Client: The target is a DUF4468 domain-containing protein from Bacteroidota.

Target sequence: MPIDEDTKLITYKEVVWQEGESAKLYTTAISWINANYKNPNEVTSVREPENGKLVLNPRFKIFNVDKKGVQTDGGIIKYTLKLEFKPNRYRYVFTDFNLQAVSKYPLERWLDKKDPQYTPACDNYLYQVDTTVNGIIKSLKKGMVPKVTKVDEW

Starting binder: SNYMLEQYIKAIQENNELIKASSDKKEITAYIQRALKYLDELVDLLKKKKIPEDEPVYIAAAKAEDELLALYFKFLKDNA

Predicted complex (target, then binder):
Amino acid sequence: MPIDEDTKLITYKEVVWQEGESAKLYTTAISWINANYKNPNEVTSVREPENGKLVLNPRFKIFNVDKKGVQTDGGIIKYTLKLEFKPNRYRYVFTDFNLQAVSKYPLERWLDKKDPQYTPACDNYLYQVDTTVNGIIKSLKKGMVPKVTKVDEW
Amino acid sequence: SNYMLEQYIKAIQENNELIKASSDKKEITAYIQRALKYLDELVDLLKKKKIPEDEPVYIAAAKAEDELLALYFKFLKDNA
């Protein structure tokens, strides 16, 4: 799991080169959000087009899978996705991962094998998080590439 | 107002007792799944009502959750 050295939190971040004005990159990201989230307005907490900034608070389920392949719900993971846009580049930051709970439950607890709740199942949960986040990153990068502009050129 | 919150807390507590009383893996799995569903609804309702963390009902919810999660992760450990 990638860790930010300053915050000590699980963090996936990258500056991605993508041709375009910051305003265009912002609106392209809005299109990606609308296409990839059932409730875009609920998931988006910050919309600052003038500052090239979006903040989302998405969530996804994790599962237990036994040796026979039977799947049961393992909980809901909440996280923060921050998107920032500048000329010819954007930055994503996935961080602040928590198990949805009444009390704050940071996923960093599952990195600590001395935690009373640590079990080998936690390693599988972190694997599901990693797989899910990397899948979202691939989807975002694909969604940020202009599709129609190249087709309309003659 | 607090009545619905208290009902969710009670439902979780009752499932916690059923988990502790059972030795049947299928029964325990069913009780855990049901309690986790009640927990998700409780969390959403606490957020919707903007209940402060120092309110007695919030503290009671956190306590019911603490017990449920301890039972849940113990069950996962025992059946690894």
């Amino acid at each position: 799991m990638p860790i930010d050295e300053d915050t000590k939190l699980i963090t996936y971040k990258e500056v991605v080169w993508q041709e375009g004005e910051s305003a265009k990159l912002y609106t392209t990201a809005i299109s990606w959000i609308n296409a990839n989230y059932k409730n875009p307005n609920e998931v988006t907490s910050v919309r600052e087009p003038e500052n090239g900034k979006l903040v989302l608070n998405p969530r996804f389920k994790i599962f237990n899978v036994d040796k026979k392949g039977v799947q049961t719900d393992g909980g809901i993971i909440k996280y923060t996705l921050k998107l920032e846009f500048k000329p010819n580049r954007y930055r994503y930051v996935f961080t602040d991962f928590n198990l949805q709970a009444v009390s704050k439950y940071p996923l960093e607890r599952w990195l600590d094998k001395k935690d009373p709740q640590y079990t080998p199942a936690c390693d599988n949960y972190l694997y599901q998080v990693d797989t899910t986040v990397n899948g979202i990153i691939k989807s975002l990068k694909k969604g940020m590439v202009p599709k129609v502009t190249k087709v309309d050129e003659w | 107002s607090n009545y619905m919150l208290e009902q969710y807390i009670k439902a979780i507590q009752e499932n916690n007792e059923l988990i502790k009383a059972s030795s049947d893996k299928k029964e325990i799995t069913a009780y855990i799944q049901r309690a986790l569903k009640y927990l998700d609804e409780l969390v959403d309702l606490l957020k919707k009502k903007k209940i402060p963390e120092d309110e007695p009902v919030y503290i009671a919810a956190a306590k019911a959750e603490d017990e449920l999660l301890a039972l849940y992760f113990k069950f996962l450990k025992d059946n690894a």

Consultant: All structures and binding changes here are computational predictions, not observations.

Client: What does L76->F do to the binder?

Consultant: It is predicted to weaken binding greatly. L76, in helix 3, rests against the target's helical residues A121 and Y125, whereas the mutant has no reliable placement. A rigid aromatic ring may fit poorly where leucine sits.

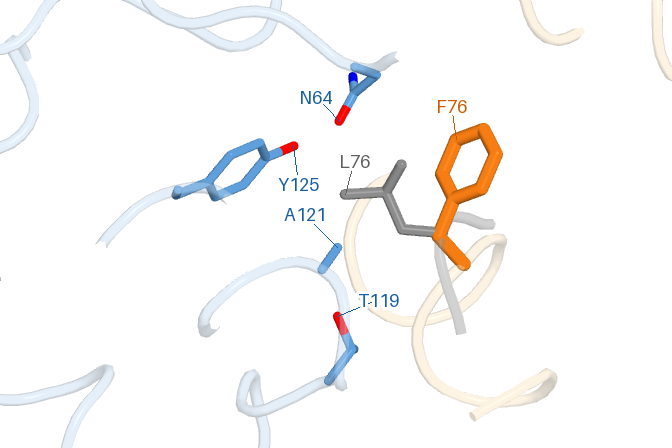
L76->F overlaid on the parent's pose near target A121 and Y125, with the old side chain gray, the new one orange and target residues blue. Only one of the repeated predictions is pictured each time, with dashes for its possible hydrogen bonds; the text goes by what most predictions agree on, which may be fewer bonds.

Client: What about K47->E?

Consultant: This mutant is a much better predicted binder and becomes the parent. K47, in helix 2, puts a positive charge close to the target's K78. Glutamate replaces that likely repulsion with a salt bridge. Binder Q33 also gains packing against target D73.

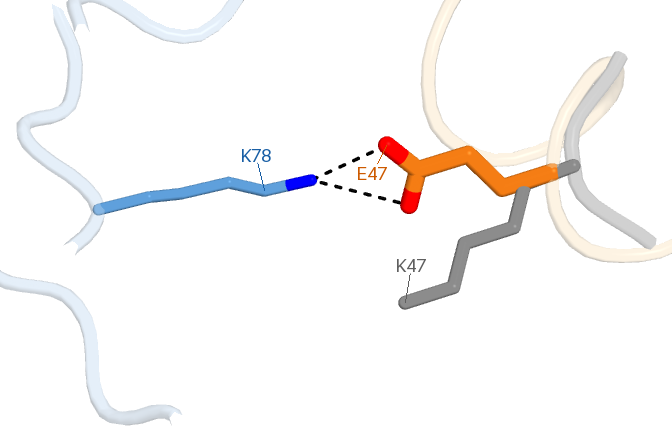
K47->E beside target K78.

Client: And L36->Y/L69->E/A70->M/L76->I?

Consultant: Predicted binding is far weaker. In the parent, L36 and A70 only graze target D73 and Q117, while L69 lies against Y105 and L76 against A121 and Y125. The mutant cannot be placed with confidence. Putting a charge at the nonpolar Y105 contact could be costly, but no single edit can be blamed.

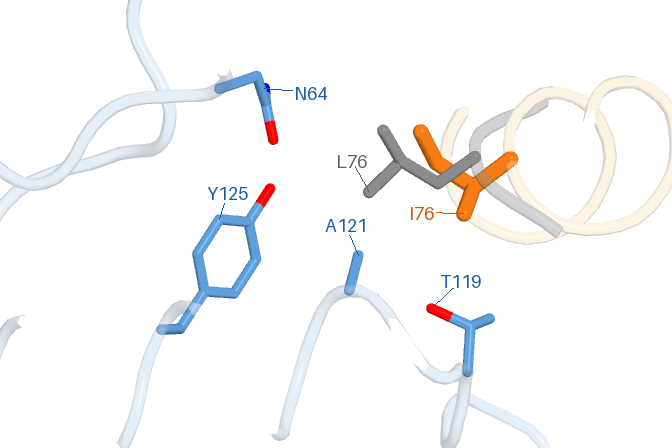
L76->I overlaid on the parent's pose near target A121 and Y125.

Client: How does D44->F/L46->E/L76->G/K77->R fare?

Consultant: It is a much poorer predicted binder. D44 loses its salt bridge to target R59 and its hydrogen bond to Q100, and the two leucines' packing on V102, A121 and Y125 disappears. The binder adopts another pose, with R77 pairing with target E19 where K77 touched T119. Removing several anchors at once probably explains the move.

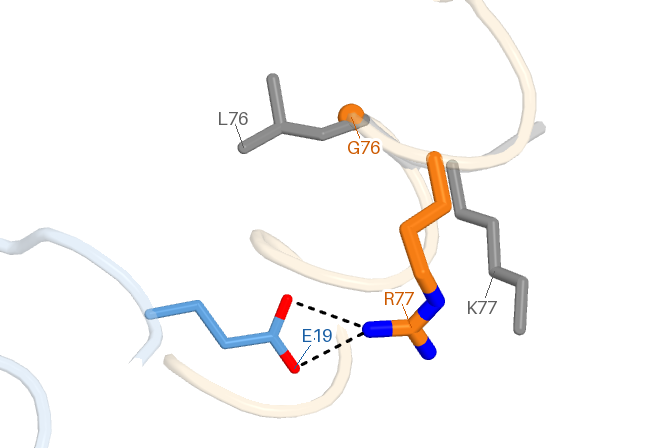
L76->G/K77->R and target E19, with the parent overlaid on the mutant's pose.

Client: What happens with Y3->F/K25->P/Y72->M/K77->R?

Consultant: These edits are predicted to weaken binding. Binder Y72 hydrogen-bonds to target N64 and Y125, but methionine has no hydroxyl and makes no lasting contact. Binder L76 also slips off Y125, while R77 keeps the T119 contact. Losing the tyrosine is a plausible cause, though positions 3 and 25, away from the target, could affect the fold, especially with proline in helix 2.

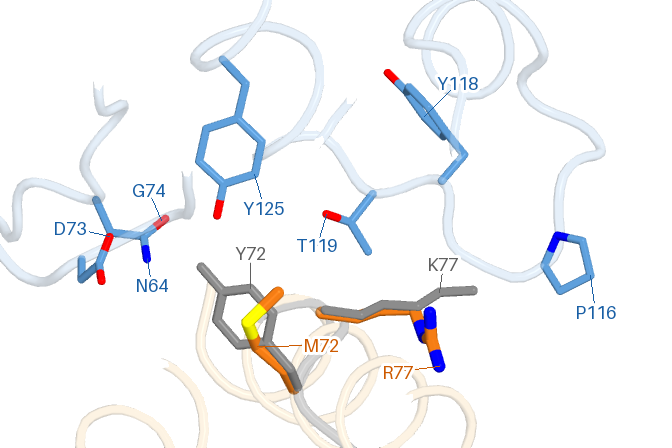
Y72->M/K77->R near target N64, T119 and Y125.

Client: What does L39->E do?

Consultant: It weakens predicted binding sharply. L39, in helix 2, just brushes target V102, and glutamate only skims the Q100, A101 and V102 loop. Binder D40, L42 and F73 gain contacts, so lost packing is no explanation. I suspect the cost is a partly buried charge with no partner.

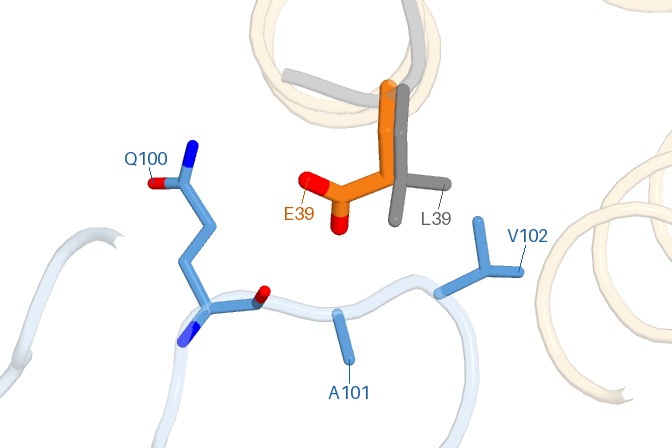
L39->E beside target Q100, A101 and V102.

Client: And D44->Q/L69->I/Y72->F/K77->H?

Consultant: The result is a far poorer predicted binder, with no dependable pose. Glutamine lacks the charge D44 offers target R59, and phenylalanine lacks the hydroxyl Y72 offers N64 and Y125. The side chains facing target Y105 and T119 change too, so the polar losses are only suspects.

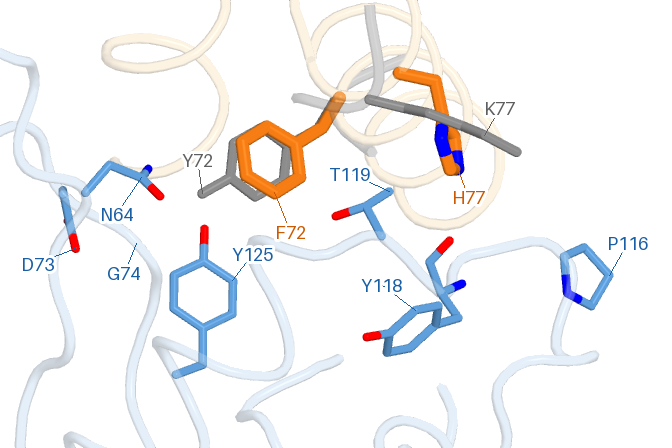
Y72->F/K77->H overlaid on the parent's pose near target N64, T119 and Y125.

Client: What about V43->T?

Consultant: Binding is predicted to weaken greatly. V43, in helix 2, nestles against target Q100, A101 and V102. The mutant sits differently, with T43 just grazing target W17 and R89. Threonine is about valine's size but swaps a methyl for a hydroxyl, which suggests this spot needs a nonpolar surface.

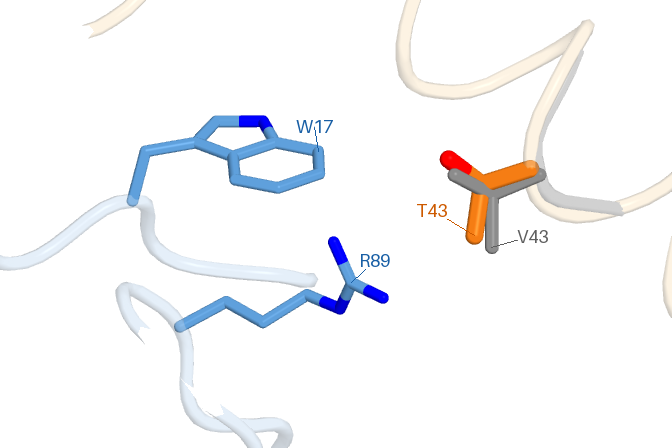
V43->T and target W17 and R89, with the parent overlaid on the mutant's pose.

Client: How about D40->I/D44->Q/E65->I/L76->W?

Consultant: This is a much poorer predicted binder, and its placement is uncertain. Replacing D40, which touches target I76, removes a like charge near target D73. However, Q44 cannot form the R59 salt bridge, I65 cannot copy E65's hydrogen bonds to the V102 and S103 backbone, and tryptophan may crowd A121 and Y125. Their separate effects are unknown.

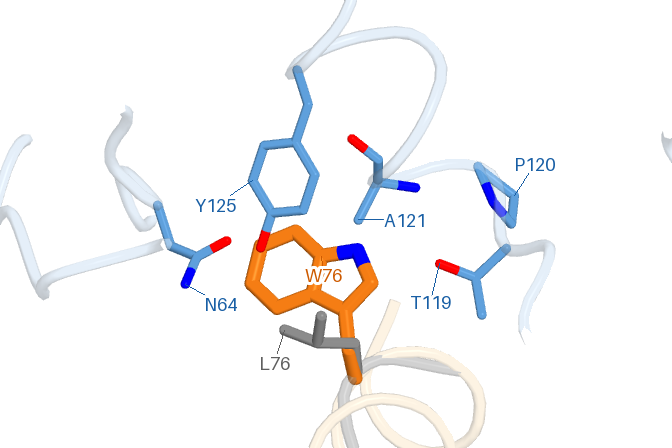
L76->W overlaid on the parent's pose near target A121 and Y125.

Client: What does E65->N do?

Consultant: It is predicted to strengthen binding, and this mutant becomes the parent. E65, in helix 3, packs against target A101 and V102 and hydrogen-bonds to the V102 and S103 backbone. Asparagine keeps only the V102 packing and bond. Meanwhile, binder D66 bonds to target S103, D40 bonds to Q100, and L42 reaches V102. A shorter, neutral side chain may let the loop settle more comfortably.

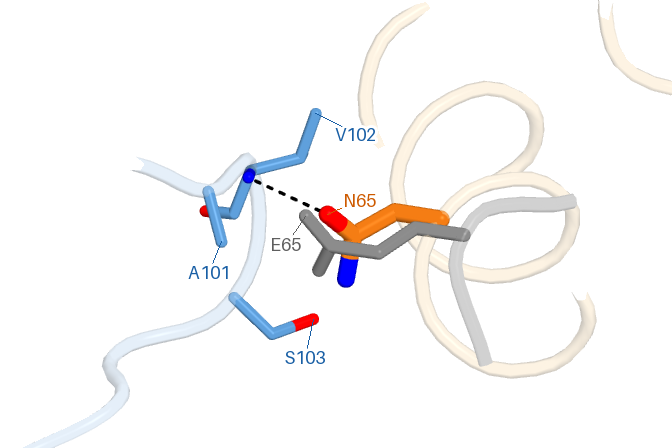
E65->N beside target A101, V102 and S103.

Client: And Q33->M?

Consultant: That gives a poorer predicted binder. Q33, in helix 2, lies against target T72 and D73 and hydrogen-bonds to the D73 backbone. Methionine keeps only the T72 contact, so this strand seems to favor a polar partner.

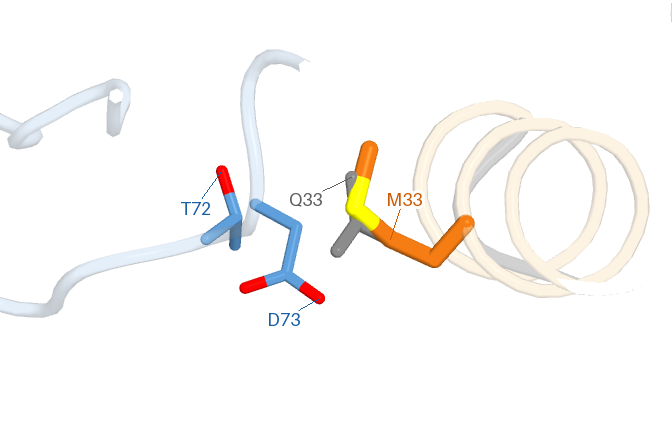
Q33->M beside target T72 and D73.

Client: What comes of E27->K/L39->Q/L68->F/K77->R?

Consultant: The mutant is a better predicted binder, and all four edits pass into the parent. Where L39 only brushed target V102, Q39 hydrogen-bonds to the Q100 backbone and packs against A101. Unlike the glutamate tried there, glutamine can donate a hydrogen bond and carries no charge. R77 keeps the T119 contact and adds a bond to the target's P116 backbone. Binder L36 also settles against target D73 and G74, and A62 against V102. Positions 27 and 68 make no stable target contact before or after, and no edit can take the credit alone.

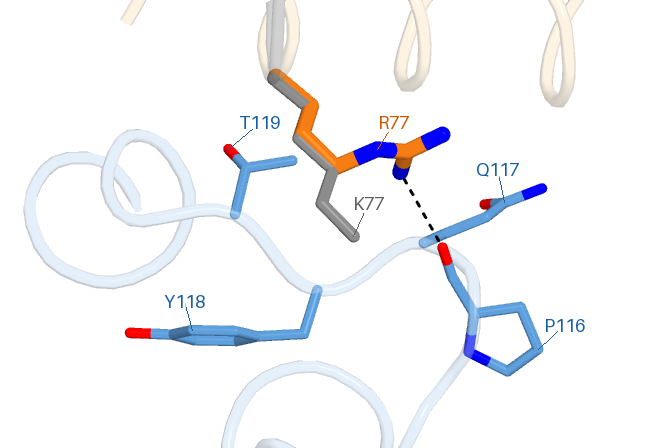
K77->R beside target P116 and T119.

Client: What about L36->A/D66->N/A70->L/L76->M?

Consultant: Together they weaken predicted binding. Alanine gives up most of L36's contact with target D73 and G74, N66 loses the hydrogen bond to S103, and M76 meets target N64 instead of A121 and Y125. Binder Y72 also loses its bond to the G74 backbone. L70 now packs against target Q117 and E47 pairs with R59, but these gains apparently fall short of the losses.

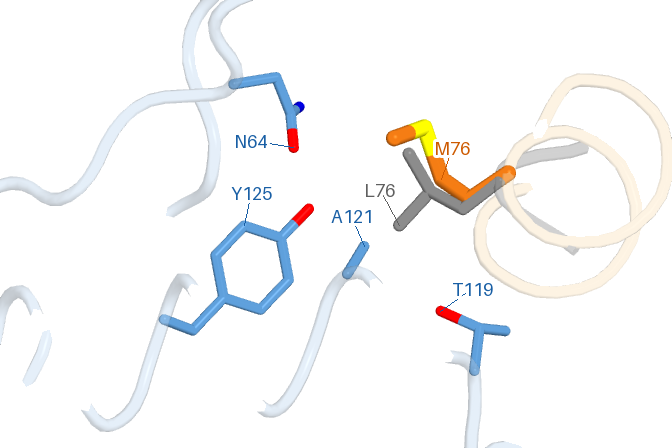
L76->M near target N64, A121 and Y125.

Client: And R77->W?

Consultant: Predicted binding is about the same, so the parent keeps R77. Tryptophan loses the bond to the target's P116 backbone but lies against T119 and P120, and binder A80 also reaches P120. Added packing may offset the lost hydrogen bond.

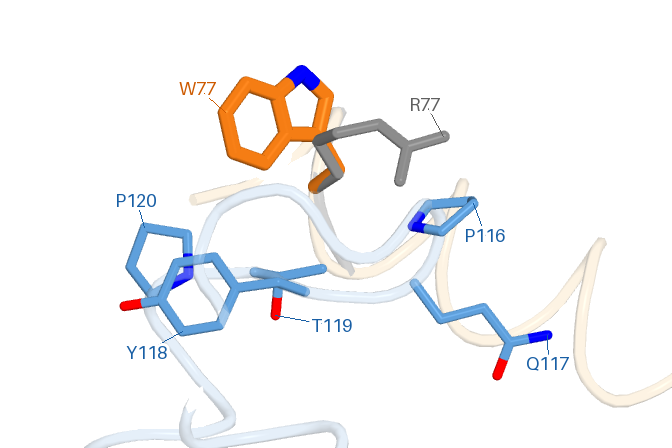
R77->W near target P116, T119 and P120.

Client: How does V43->I/E47->A/A61->V/L69->I do?

Consultant: It is a comparable predicted binder, and the parent stays. I43 keeps valine's contacts with target Q100, A101 and V102, V61 still touches V102, and I69 adds A101 to its Y105 contact. A47 loses the K78 salt bridge, and binder D44 loses its bridge to R59. The larger nonpolar side chains may compensate, or much of the earlier gain at 47 may have come from simply removing lysine.

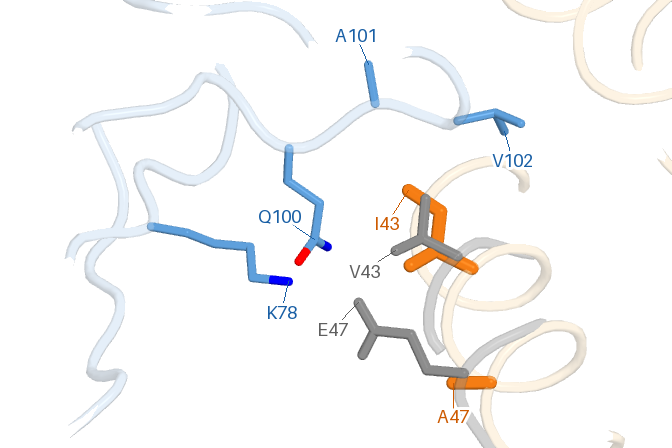
V43->I/E47->A near target K78, Q100, A101 and V102.

Client: What does L69->I do alone?

Consultant: It leaves predicted binding essentially unchanged, and the parent keeps L69. Both side chains rest against target Y105, which seems to accept either nonpolar shape.

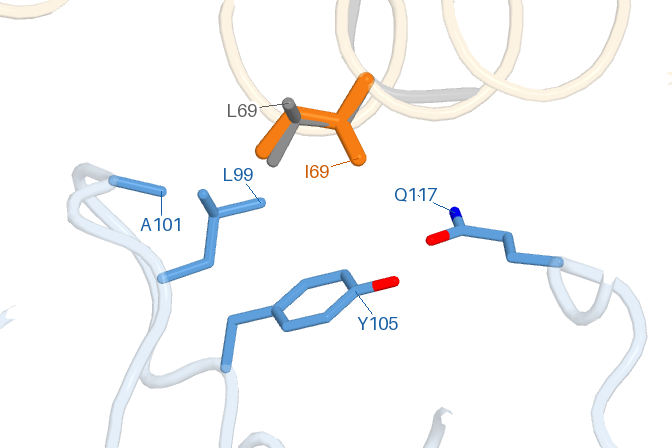
L69->I beside target Y105.

Client: Which design is best overall?

Consultant: The one carrying E27->K/L39->Q/K47->E/E65->N/L68->F/K77->R. It is a far better predicted binder than the starting design, with a confidently modelled interface.

Final binder: SNYMLEQYIKAIQENNELIKASSDKKKITAYIQRALKYQDELVDLLEKKKIPEDEPVYIAAAKANDEFLALYFKFLRDNA

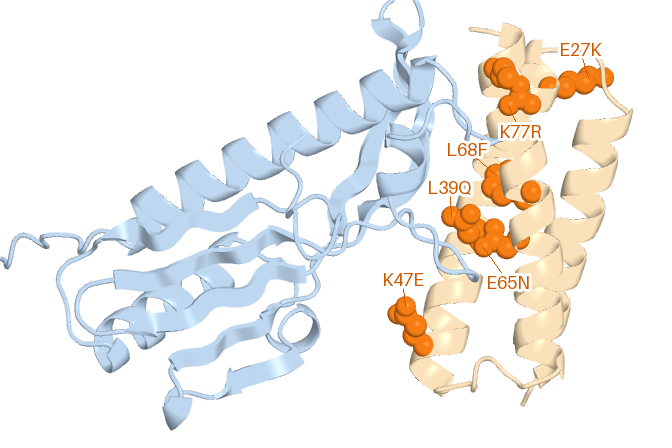
The final complex, with the target pale blue, the binder pale orange and side chains that differ from the start as orange spheres.

Client: What does this target want from a binder?

Consultant: The predictions favor helices 2 and 3 enclosing the target's V102 loop, with binder L42, V43, L46, Y58, A61 and A62 supplying the packing. Position 43 should be nonpolar: threonine fares badly, while isoleucine appears tolerated. Neutral amides at binder 39 and 65 suit the loop's backbone better than glutamate, and D66 bonds to target S103.

Along the target's strands, they favor glutamine over methionine at binder 33, with L36 against target D73 and G74. Binder D44 and E47 complement target R59 and K78, though avoiding lysine at 47 may matter more than keeping either bridge.

Further along helix 3, they favor leucine or isoleucine at 69 against target Y105, and retaining binder Y72 for its hydrogen bonds and F73 for its packing against L99, W110, C122 and Y125. Position 77 accepts arginine or tryptophan. Leucine is safest at 76: every mutant replacing it is a poorer predicted binder, although only phenylalanine is tested alone. The clearest things to avoid are that ring at 76, a positive charge at 47, a negative charge at 39 and a hydroxyl at 43.